The target is the damage-inducible protein DinB from Pedobacter sp.

Target sequence: MPNLFSNQYQLIQESRSVVLDFLETTVKTDIVTPVSAYRAKTISSMLVHITNVYFQWIGNFGLQQQIELFDDYSITQIQMIRSMFEEVDSLVEIFIERYGAHPEHVMAGMISGQGRVDTTVTSLFTHVITHEFHHKGQIMSMMRLIGYIPPDADIIRF

Starting nanobody, numbered sequentially along its chain: QVQLVESGGGLVQPGGSLRLSCVDSRSVSNILSSNWYRQAPGKERELVAALSPLIGGIYADSVKGRFTISRDNAKNTVYLQMRDLKPEDTAVYYCNLKFRGGRGSDPWGQGTQVTVSS

Co-folded model of the target and the binder:
């Protein structure tokens, strides 16, 4: 039986695909343009940051892996960023398979820079998907600031 | 026509070691990950380890610290080094390539049998 986490993650992926397609076909190399209103961050750096949060929380904390995070500015090609998100998708799939039937299961562990963390499967999953959408909103704003009209990337789209 | 070929299985005592090999005779590009799965009798096939060029090795909880996945690109070979083998590791082991861009994966081969008996 499909579970709520799997269904929600598919909706997240569909929204992300709209953004990545637009970045690839329209924004192109401007994904590395510094945006002064965002402390000179770039669209590519925000995307890498999103993947690193998934690697850290789902991969390292949730699945107890030892994934080395990327410098936010180290990956600037959209095809490599897509590959990073495909890795994220694989980790999320494993996480949902292992824990998706147990949403209130308590998870405990150490995370670099935060020390010991106790949370639930639901809280951890919600943390990473809402973090992605927070930064997606910033990316949409950055697109406007550098001269693009971004696509509709809401979950329910018109 | 060209398939992944698994080898290196066998009978081993608990605590023993084996190294599995997966050779791909194709020169395939666009590989997202190289994976090892296993299937014990009466159970579903499960992921044991995956190797990504970007994020490294990913392991099932049951094998962490005991198994290591690696790749020799010059030989188009993926290895699964298994140490401290336990009876619970008894299964047919399969390798599989996952491709970028949602292009799916290879069909399953025959695999290689690993039997750990006391």
């Amino acid at each position: 039986m499909p579970n709520l986490f799997s269904n929600q993650y598919q909706l997240i992926q569909e929204s992300r695909s709209v953004v990545l397609d637009f970045l690839e076909t329209t924004v192109k190399t401007d994904i590395v343009t510094p945006v002064s209103a965002y402390r000179a961050k770039t669209i590519s750096s925000m995307l890498v940051h999103i993947t690193n949060v998934y690697f850290q929380w789902i991969g390292n904390f949730g699945l107890q892996q030892q994934i080395e995070l990327f410098d936010d500015y180290s990956i600037t090609q959209i095809q490599m960023i897509r590959s990073m998100f495909e890795e994220v998708d694989s980790l999320v799939e494993i996480f949902i398979e292992r824990y998706g039937a147990h949403p209130e299961h308590v998870m405990a562990g150490m995370i670099s820079g935060q020390g010991r963390v106790d949370t639930t499967v639901t809280s951890l999953f919600t943390h990473v998907i809402t973090h992605e959408f927070h930064h997606k909103g910033q990316i949409m704003s950055m697109m406007r600031l550098i001269g693009y009209i971004p696509p509709d990337a809401d979950i329910i789209r018109f | 026509q060209v398939q992944l070929v698994e080898s290196g299985g066998g009978l081993v005592q608990p605590g023993g070691s084996l190294r599995l090999s997966c050779v791909d005779s194709r020169s395939v590009s666009n590989i997202l990950s190289s994976n090892w799965y296993r299937q014990a009798p009466g159970k579903e096939r499960e992921l044991v380890a995956a190797l990504s060029p970007l994020i490294g090795g990913i392991y099932a909880d049951s094998v962490k610290g005991r198994f290591t996945i690696s790749r020799d690109n010059a030989k188009n070979t993926v290895y699964l080094q298994m140490r401290d083998l336990k009876p619970e590791d008894t299964a047919v082991y399969y390798c599989n390539l996952k491709f970028r861009g949602g292009r799916g994966s290879d069909p399953w081969g025959q695999g290689t049998q690993v039997t750990v008996s006391s």

All structures and effects described here are computed; none is measured.

## Step 1: Positions 29 and 100

For this binder, glutamate in place of Ser29 and tyrosine in place of Arg100 are predicted to hinder binding greatly. In the parent, the best design so far, Ser29 of CDR1 makes no lasting contact, and Arg100 of CDR3 only grazes target Ser83 and Glu86. The variant cannot be placed reliably on the target, and such light contacts do not explain why. The starting design remains the parent.

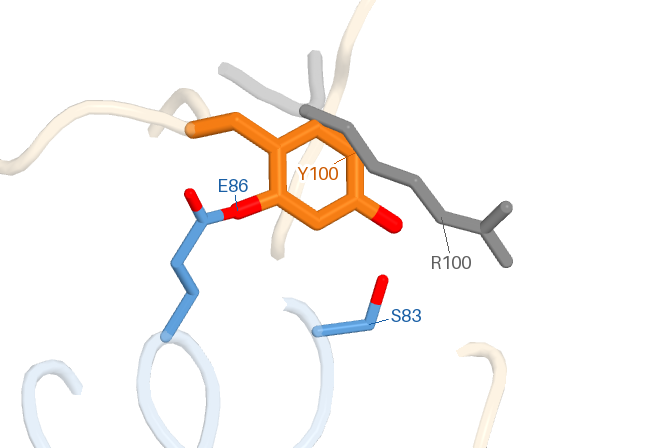
Tyrosine in place of Arg100 near target Ser83 and Glu86, with the old side chain gray, the new one orange and target residues blue. In every panel, a dashed line is a polar contact in that particular model; the description keeps to bonds found in a majority of the models.

## Step 2: Positions 32, 54 and 58

Given isoleucine in place of Leu32 and tyrosines in place of Leu54 and Ile58, predicted binding drops sharply. The parent's Leu32 (CDR1) rests against target Glu86 and Glu87. In CDR2, Leu54 meets target Ser83 and Glu87, and Ile58 meets Gln65 and Leu91. Bulky rings may not fit where these aliphatic side chains do, but no single substitution can be blamed, and none is kept.

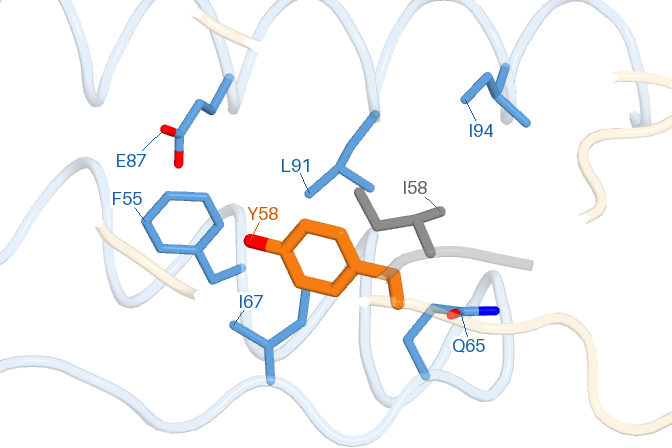
Tyrosine in place of Ile58, with target Gln65, Ile67 and Leu91.

## Step 3: Positions 32, 59 and 101

For the variant with histidine in place of Leu32, threonine in place of Tyr59 and arginine in place of Gly101, computed affinity declines steeply. The parent's Tyr59 (CDR2) and Gly101 (CDR3) form backbone hydrogen bonds to target Gln65 and Glu86, respectively. New side chains could shift those backbones or disturb the packing at position 32. The parent stands.

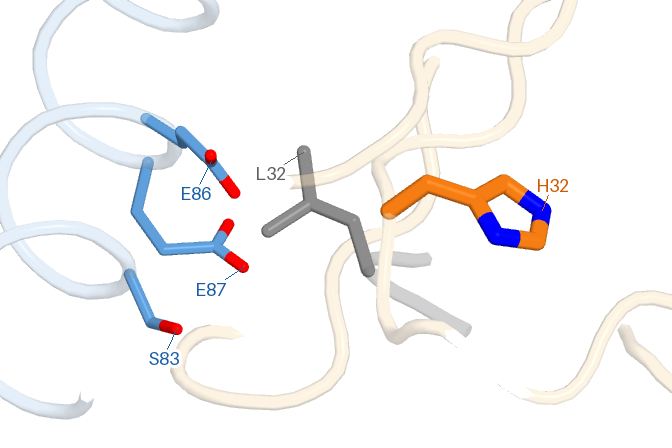
Histidine in place of Leu32, beside target Ser83, Glu86 and Glu87.

## Step 4: Positions 32, 55 and 57

With threonine in place of Leu32, valine in place of Ile55 and asparagine in place of Gly57, the binder is predicted to fall far short of the parent. In CDR2, Ile55 nestles against target Phe55, Ile67, Glu87 and Leu91, while Gly57 just brushes target Gln65. Shorter side chains at 32 and 55 may sacrifice packing, though the three effects cannot be separated. All are discarded.

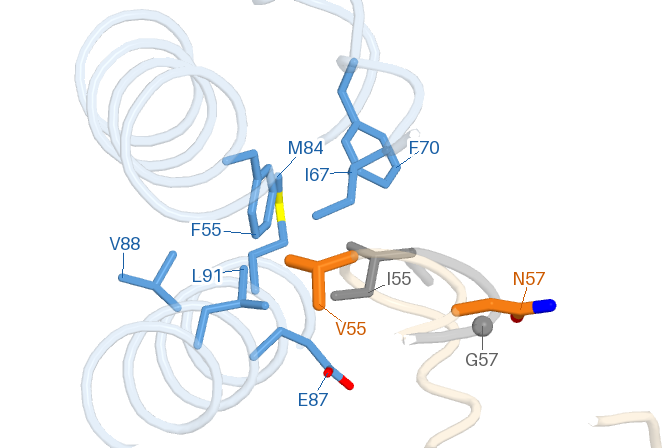
Valine in place of Ile55 and asparagine in place of Gly57, overlaid on the parent's pose near target Phe55, Ile67 and Leu91.

## Step 5: Position 100

Tyrosine in place of Arg100, on its own, is predicted to hinder binding severely. It is therefore sufficient for a loss like that of step 1. Arginine's positive charge may suit the acidic surface around target Glu86 in this parent, although its faint contacts offer little evidence. Arg100 stays.

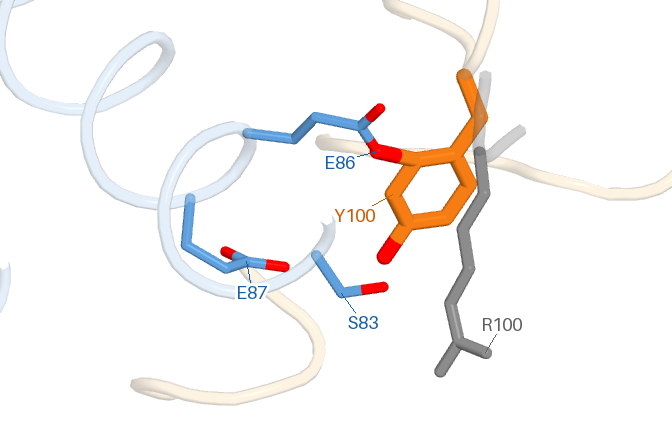
Tyrosine in place of Arg100, facing target Ser83, Glu86 and Glu87.

## Step 6: Position 55

Given serine in place of Ile55, modelled binding drops steeply, and no credible complex emerges. Small, polar serine probably cannot cover the hydrophobic patch formed by target Phe55, Ile67 and Leu91. This single substitution shows the importance of the isoleucine, which is retained.

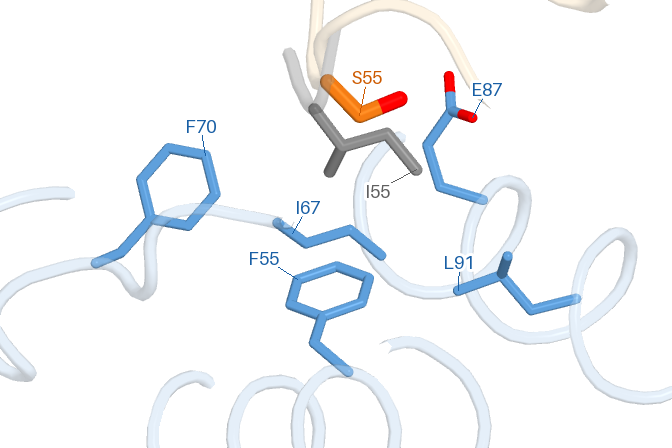
Serine in place of Ile55, overlaid on the parent's pose beside target Phe55, Ile67 and Leu91.

## Step 7: Position 59

For the variant with glutamate in place of Tyr59, predicted affinity declines greatly. The parent's hydrogen bond to target Gln65 uses backbone atoms that glutamate also has, so this contact alone does not explain the loss. Perhaps an uncharged, largely hydrophobic side chain helps hold that backbone in position. The parent is unchanged.

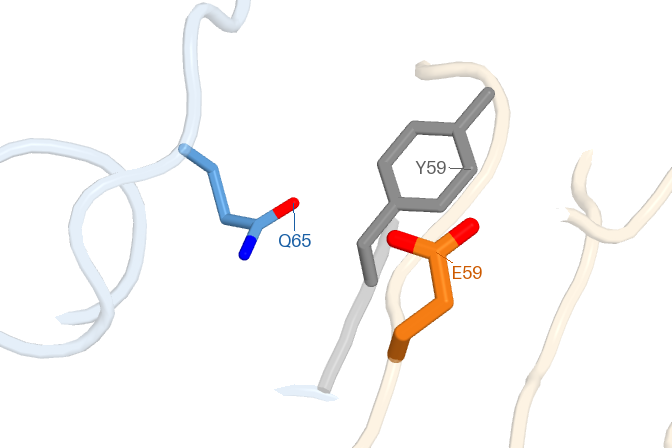
Glutamate in place of Tyr59, next to target Gln65.

## Step 8: Positions 29 and 34

With glutamate in place of Ser29 and threonine in place of Ser34, the binder is predicted to outbind the parent. Neither CDR1 position contacts the target consistently, before or after, so the interface offers no explanation. An effect on loop shape is possible, but neither substitution can be credited alone. Both enter the new parent.

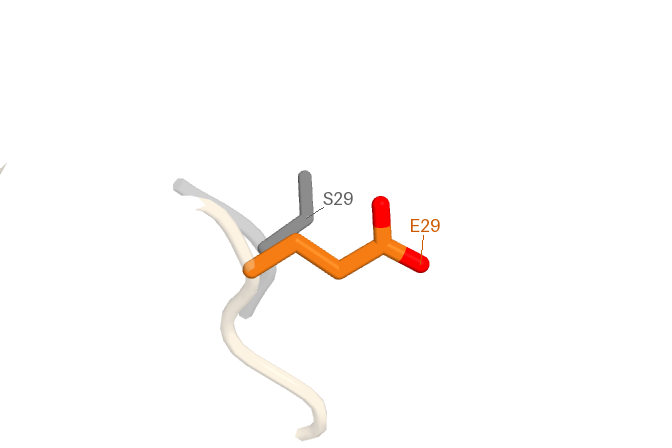
Glutamate in place of Ser29, with no target residue close enough to show.

## Step 9: Positions 100 and 101

Lysine in place of Arg100 and leucine in place of Gly101 are together expected to hinder binding greatly. In this parent, Arg100 leans on target Ser83, and the Gly101 backbone bonds to target Glu86. Lysine preserves the charge, so the cause may be the loss of arginine's shape or of glycine's backbone freedom. Neither substitution is kept.

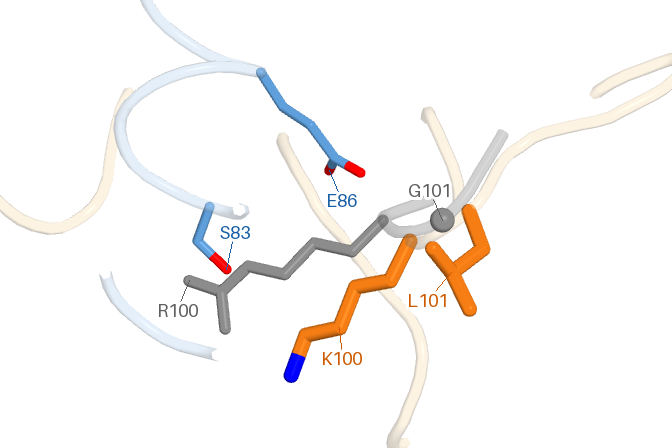
Lysine in place of Arg100 and leucine in place of Gly101, overlaid on the parent's pose near target Ser83 and Glu86.

## Step 10: Positions 29, 34 and 100

Given serine in place of Glu29, arginine in place of Thr34 and tyrosine in place of Arg100, predicted binding drops sharply. The variant removes both substitutions of step 8 and repeats that of step 5, replacing the arginine that touches target Ser83. No dependable complex is available to show what each contributes, and the parent stands.

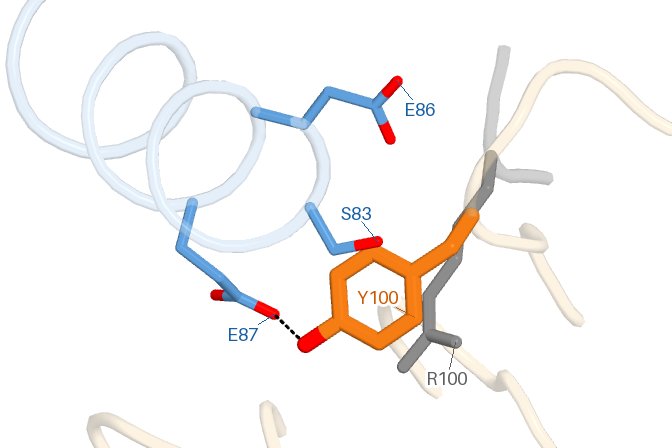
Tyrosine in place of Arg100, alongside target Ser83, Glu86 and Glu87.

## Step 11: Position 59

For the variant with arginine in place of Tyr59, computed affinity declines steeply. Side chains of either charge have now fared badly beside target Gln65. This suggests a need for nonpolar character at position 59 more than repulsion of one particular charge. Tyr59 stays.

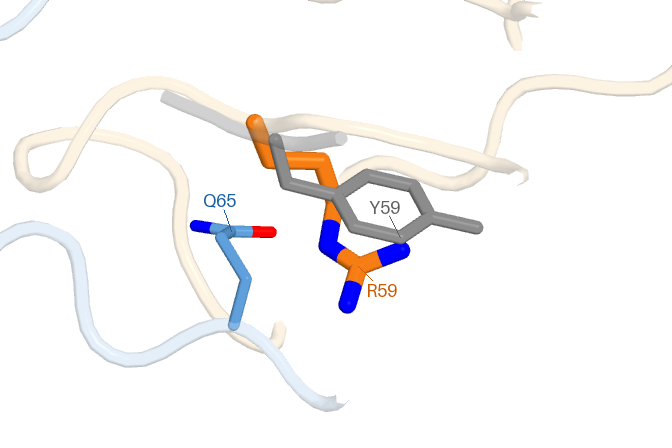
Arginine in place of Tyr59, next to target Gln65.

## Step 12: Position 52

With phenylalanine in place of Ser52, the binder is predicted to outbind the parent by a wide margin. This CDR2 position trades a hydrogen bond to target Glu87 for ring packing against Glu87 and Ser90 on the target helix. Glu87 finds new partners in the backbones of binder Leu54 and Ile55, and binder Arg100 now lies against target Glu86.

There are costs: binder Ile55 stops packing against Glu87, while Lys98 and Gly101 lose their hydrogen bonds to target Ser90 and Glu86. Covering more of the helix while keeping Glu87 hydrogen bonded apparently outweighs them. Phe52 is carried forward.

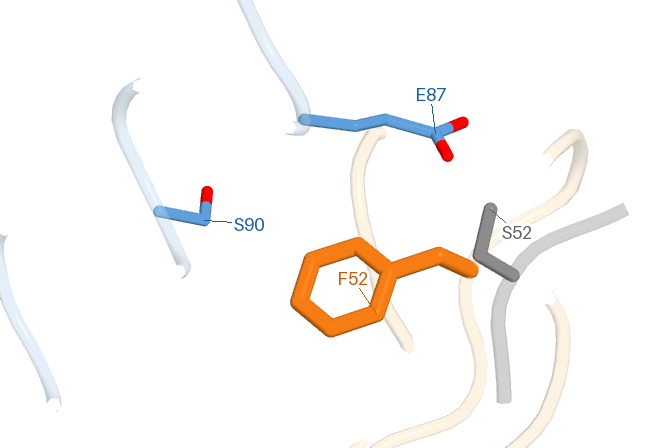
Phenylalanine in place of Ser52, beside target Glu87 and Ser90.

## Step 13: Positions 52, 54 and 100

Tryptophan in place of Phe52, tyrosine in place of Leu54 and leucine in place of Arg100 are predicted to hinder binding severely. Leucine cannot form the salt bridges that Arg100 makes here with target Glu86 and Glu87. The larger side chains may also crowd the helix, where Phe52 meets target Glu87 and Ser90, and Leu54 meets Ser83, Met84 and Glu87. The cause is unresolved, and the parent stands.

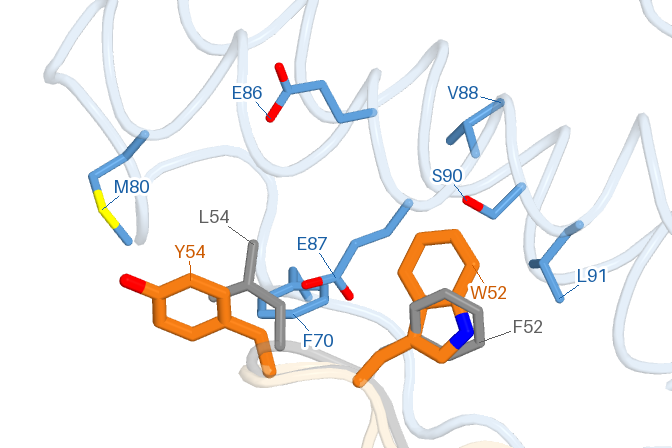
Tryptophan in place of Phe52 and tyrosine in place of Leu54, overlaid on the parent's pose near target Met80, Glu87 and Ser90.

## Step 14: Positions 53, 59 and 100

Given serine in place of Pro53, leucine in place of Tyr59 and tyrosine in place of Arg100, predicted binding rises. In CDR2, Pro53 scarcely reaches target Glu87, whereas Ser53, which has the amide hydrogen that proline lacks, bonds to it through the backbone. Nonpolar Leu59 preserves the backbone bond to target Gln65. Tyr100 exchanges the salt bridges for packing against target Ser83, Glu86 and Glu87 and a hydrogen bond to Glu87. Binder Phe52 also reaches target Ile94, and Gly101 regains its bond to Glu86.

All three enter the new parent, with no separate credit possible. The tyrosine that harms the starting design is accommodated here, perhaps because CDR2 now holds Glu87 differently.

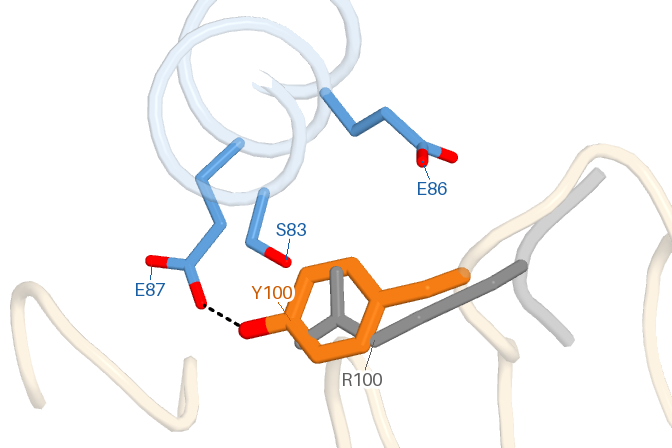
Tyrosine in place of Arg100, with target Ser83, Glu86 and Glu87.

## Step 15: Positions 52, 58 and 100

For the variant with tyrosine in place of Phe52, valine in place of Ile58 and phenylalanine in place of Tyr100, predicted affinity declines. Tyr52 gains a hydrogen bond to target Ser90 and contact with Leu91, but leaves Ile94. Val58 no longer reaches target Ile67, and Phe100, lacking a hydroxyl, loses the bond to Glu87. These losses seem to outweigh the gains, which include contact between binder Ile55 and target Phe70. The parent is retained.

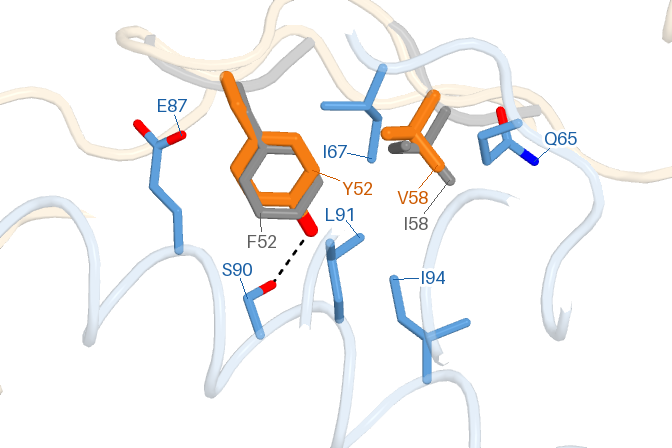
Tyrosine in place of Phe52 and valine in place of Ile58, among target Ile67, Ser90, Leu91 and Ile94.

## Step 16: Positions 52, 53 and 55

With leucine in place of Phe52, proline in place of Ser53 and asparagine in place of Ile55, the binder is expected to underperform the parent greatly. The substitutions remove a ring from the helix surface, withdraw a backbone donor from target Glu87 and bring a polar group to target Phe55 and Ile67. Any of these could contribute, and none is kept.

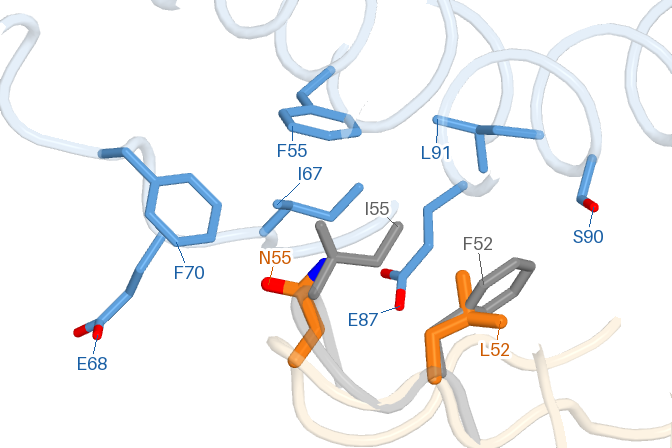
Leucine in place of Phe52 and asparagine in place of Ile55, overlaid on the parent's pose near target Phe55, Ile67, Glu87 and Ser90.

## The resulting design

The best design comes from step 14 and is predicted to bind far better than the start. It carries Glu29, Thr34, Phe52, Ser53, Leu59 and Tyr100.

Final sequence: QVQLVESGGGLVQPGGSLRLSCVDSRSVENILSTNWYRQAPGKERELVAALFSLIGGILADSVKGRFTISRDNAKNTVYLQMRDLKPEDTAVYYCNLKFYGGRGSDPWGQGTQVTVSS

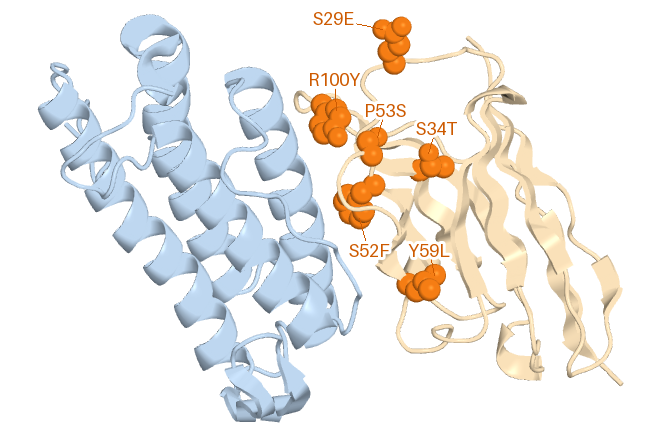
The final complex, with the target pale blue, the binder pale orange and side chains that differ from the start as orange spheres.

The predictions favor a binder that surrounds target Glu87 with hydrogen bonds, from the backbone at positions 53 to 55 and from Tyr100. They favor phenylalanine at 52 against the helix, and isoleucines at 55 and 58 over target Phe55, Ile67 and Leu91. Binder leucines at 32, 47 and 54 extend the packing. Around this core, the backbones of Leu59 and Gly101 bond to target Gln65 and Glu86, and Lys98 bonds to target Ser90. From the framework, Asp61 pairs with target Arg98, and Lys64 bonds to the backbone of target Leu63 and Gln64.

The predictions disfavor a polar side chain at 55 and a charge at 59. Tryptophan at 52, tyrosine at 54 and replacements of Leu32 or Gly101 are also suspect, though tested only in combinations. The preference at 100 depends on context: arginine suits the starting design, while tyrosine is favored only alongside the altered CDR2.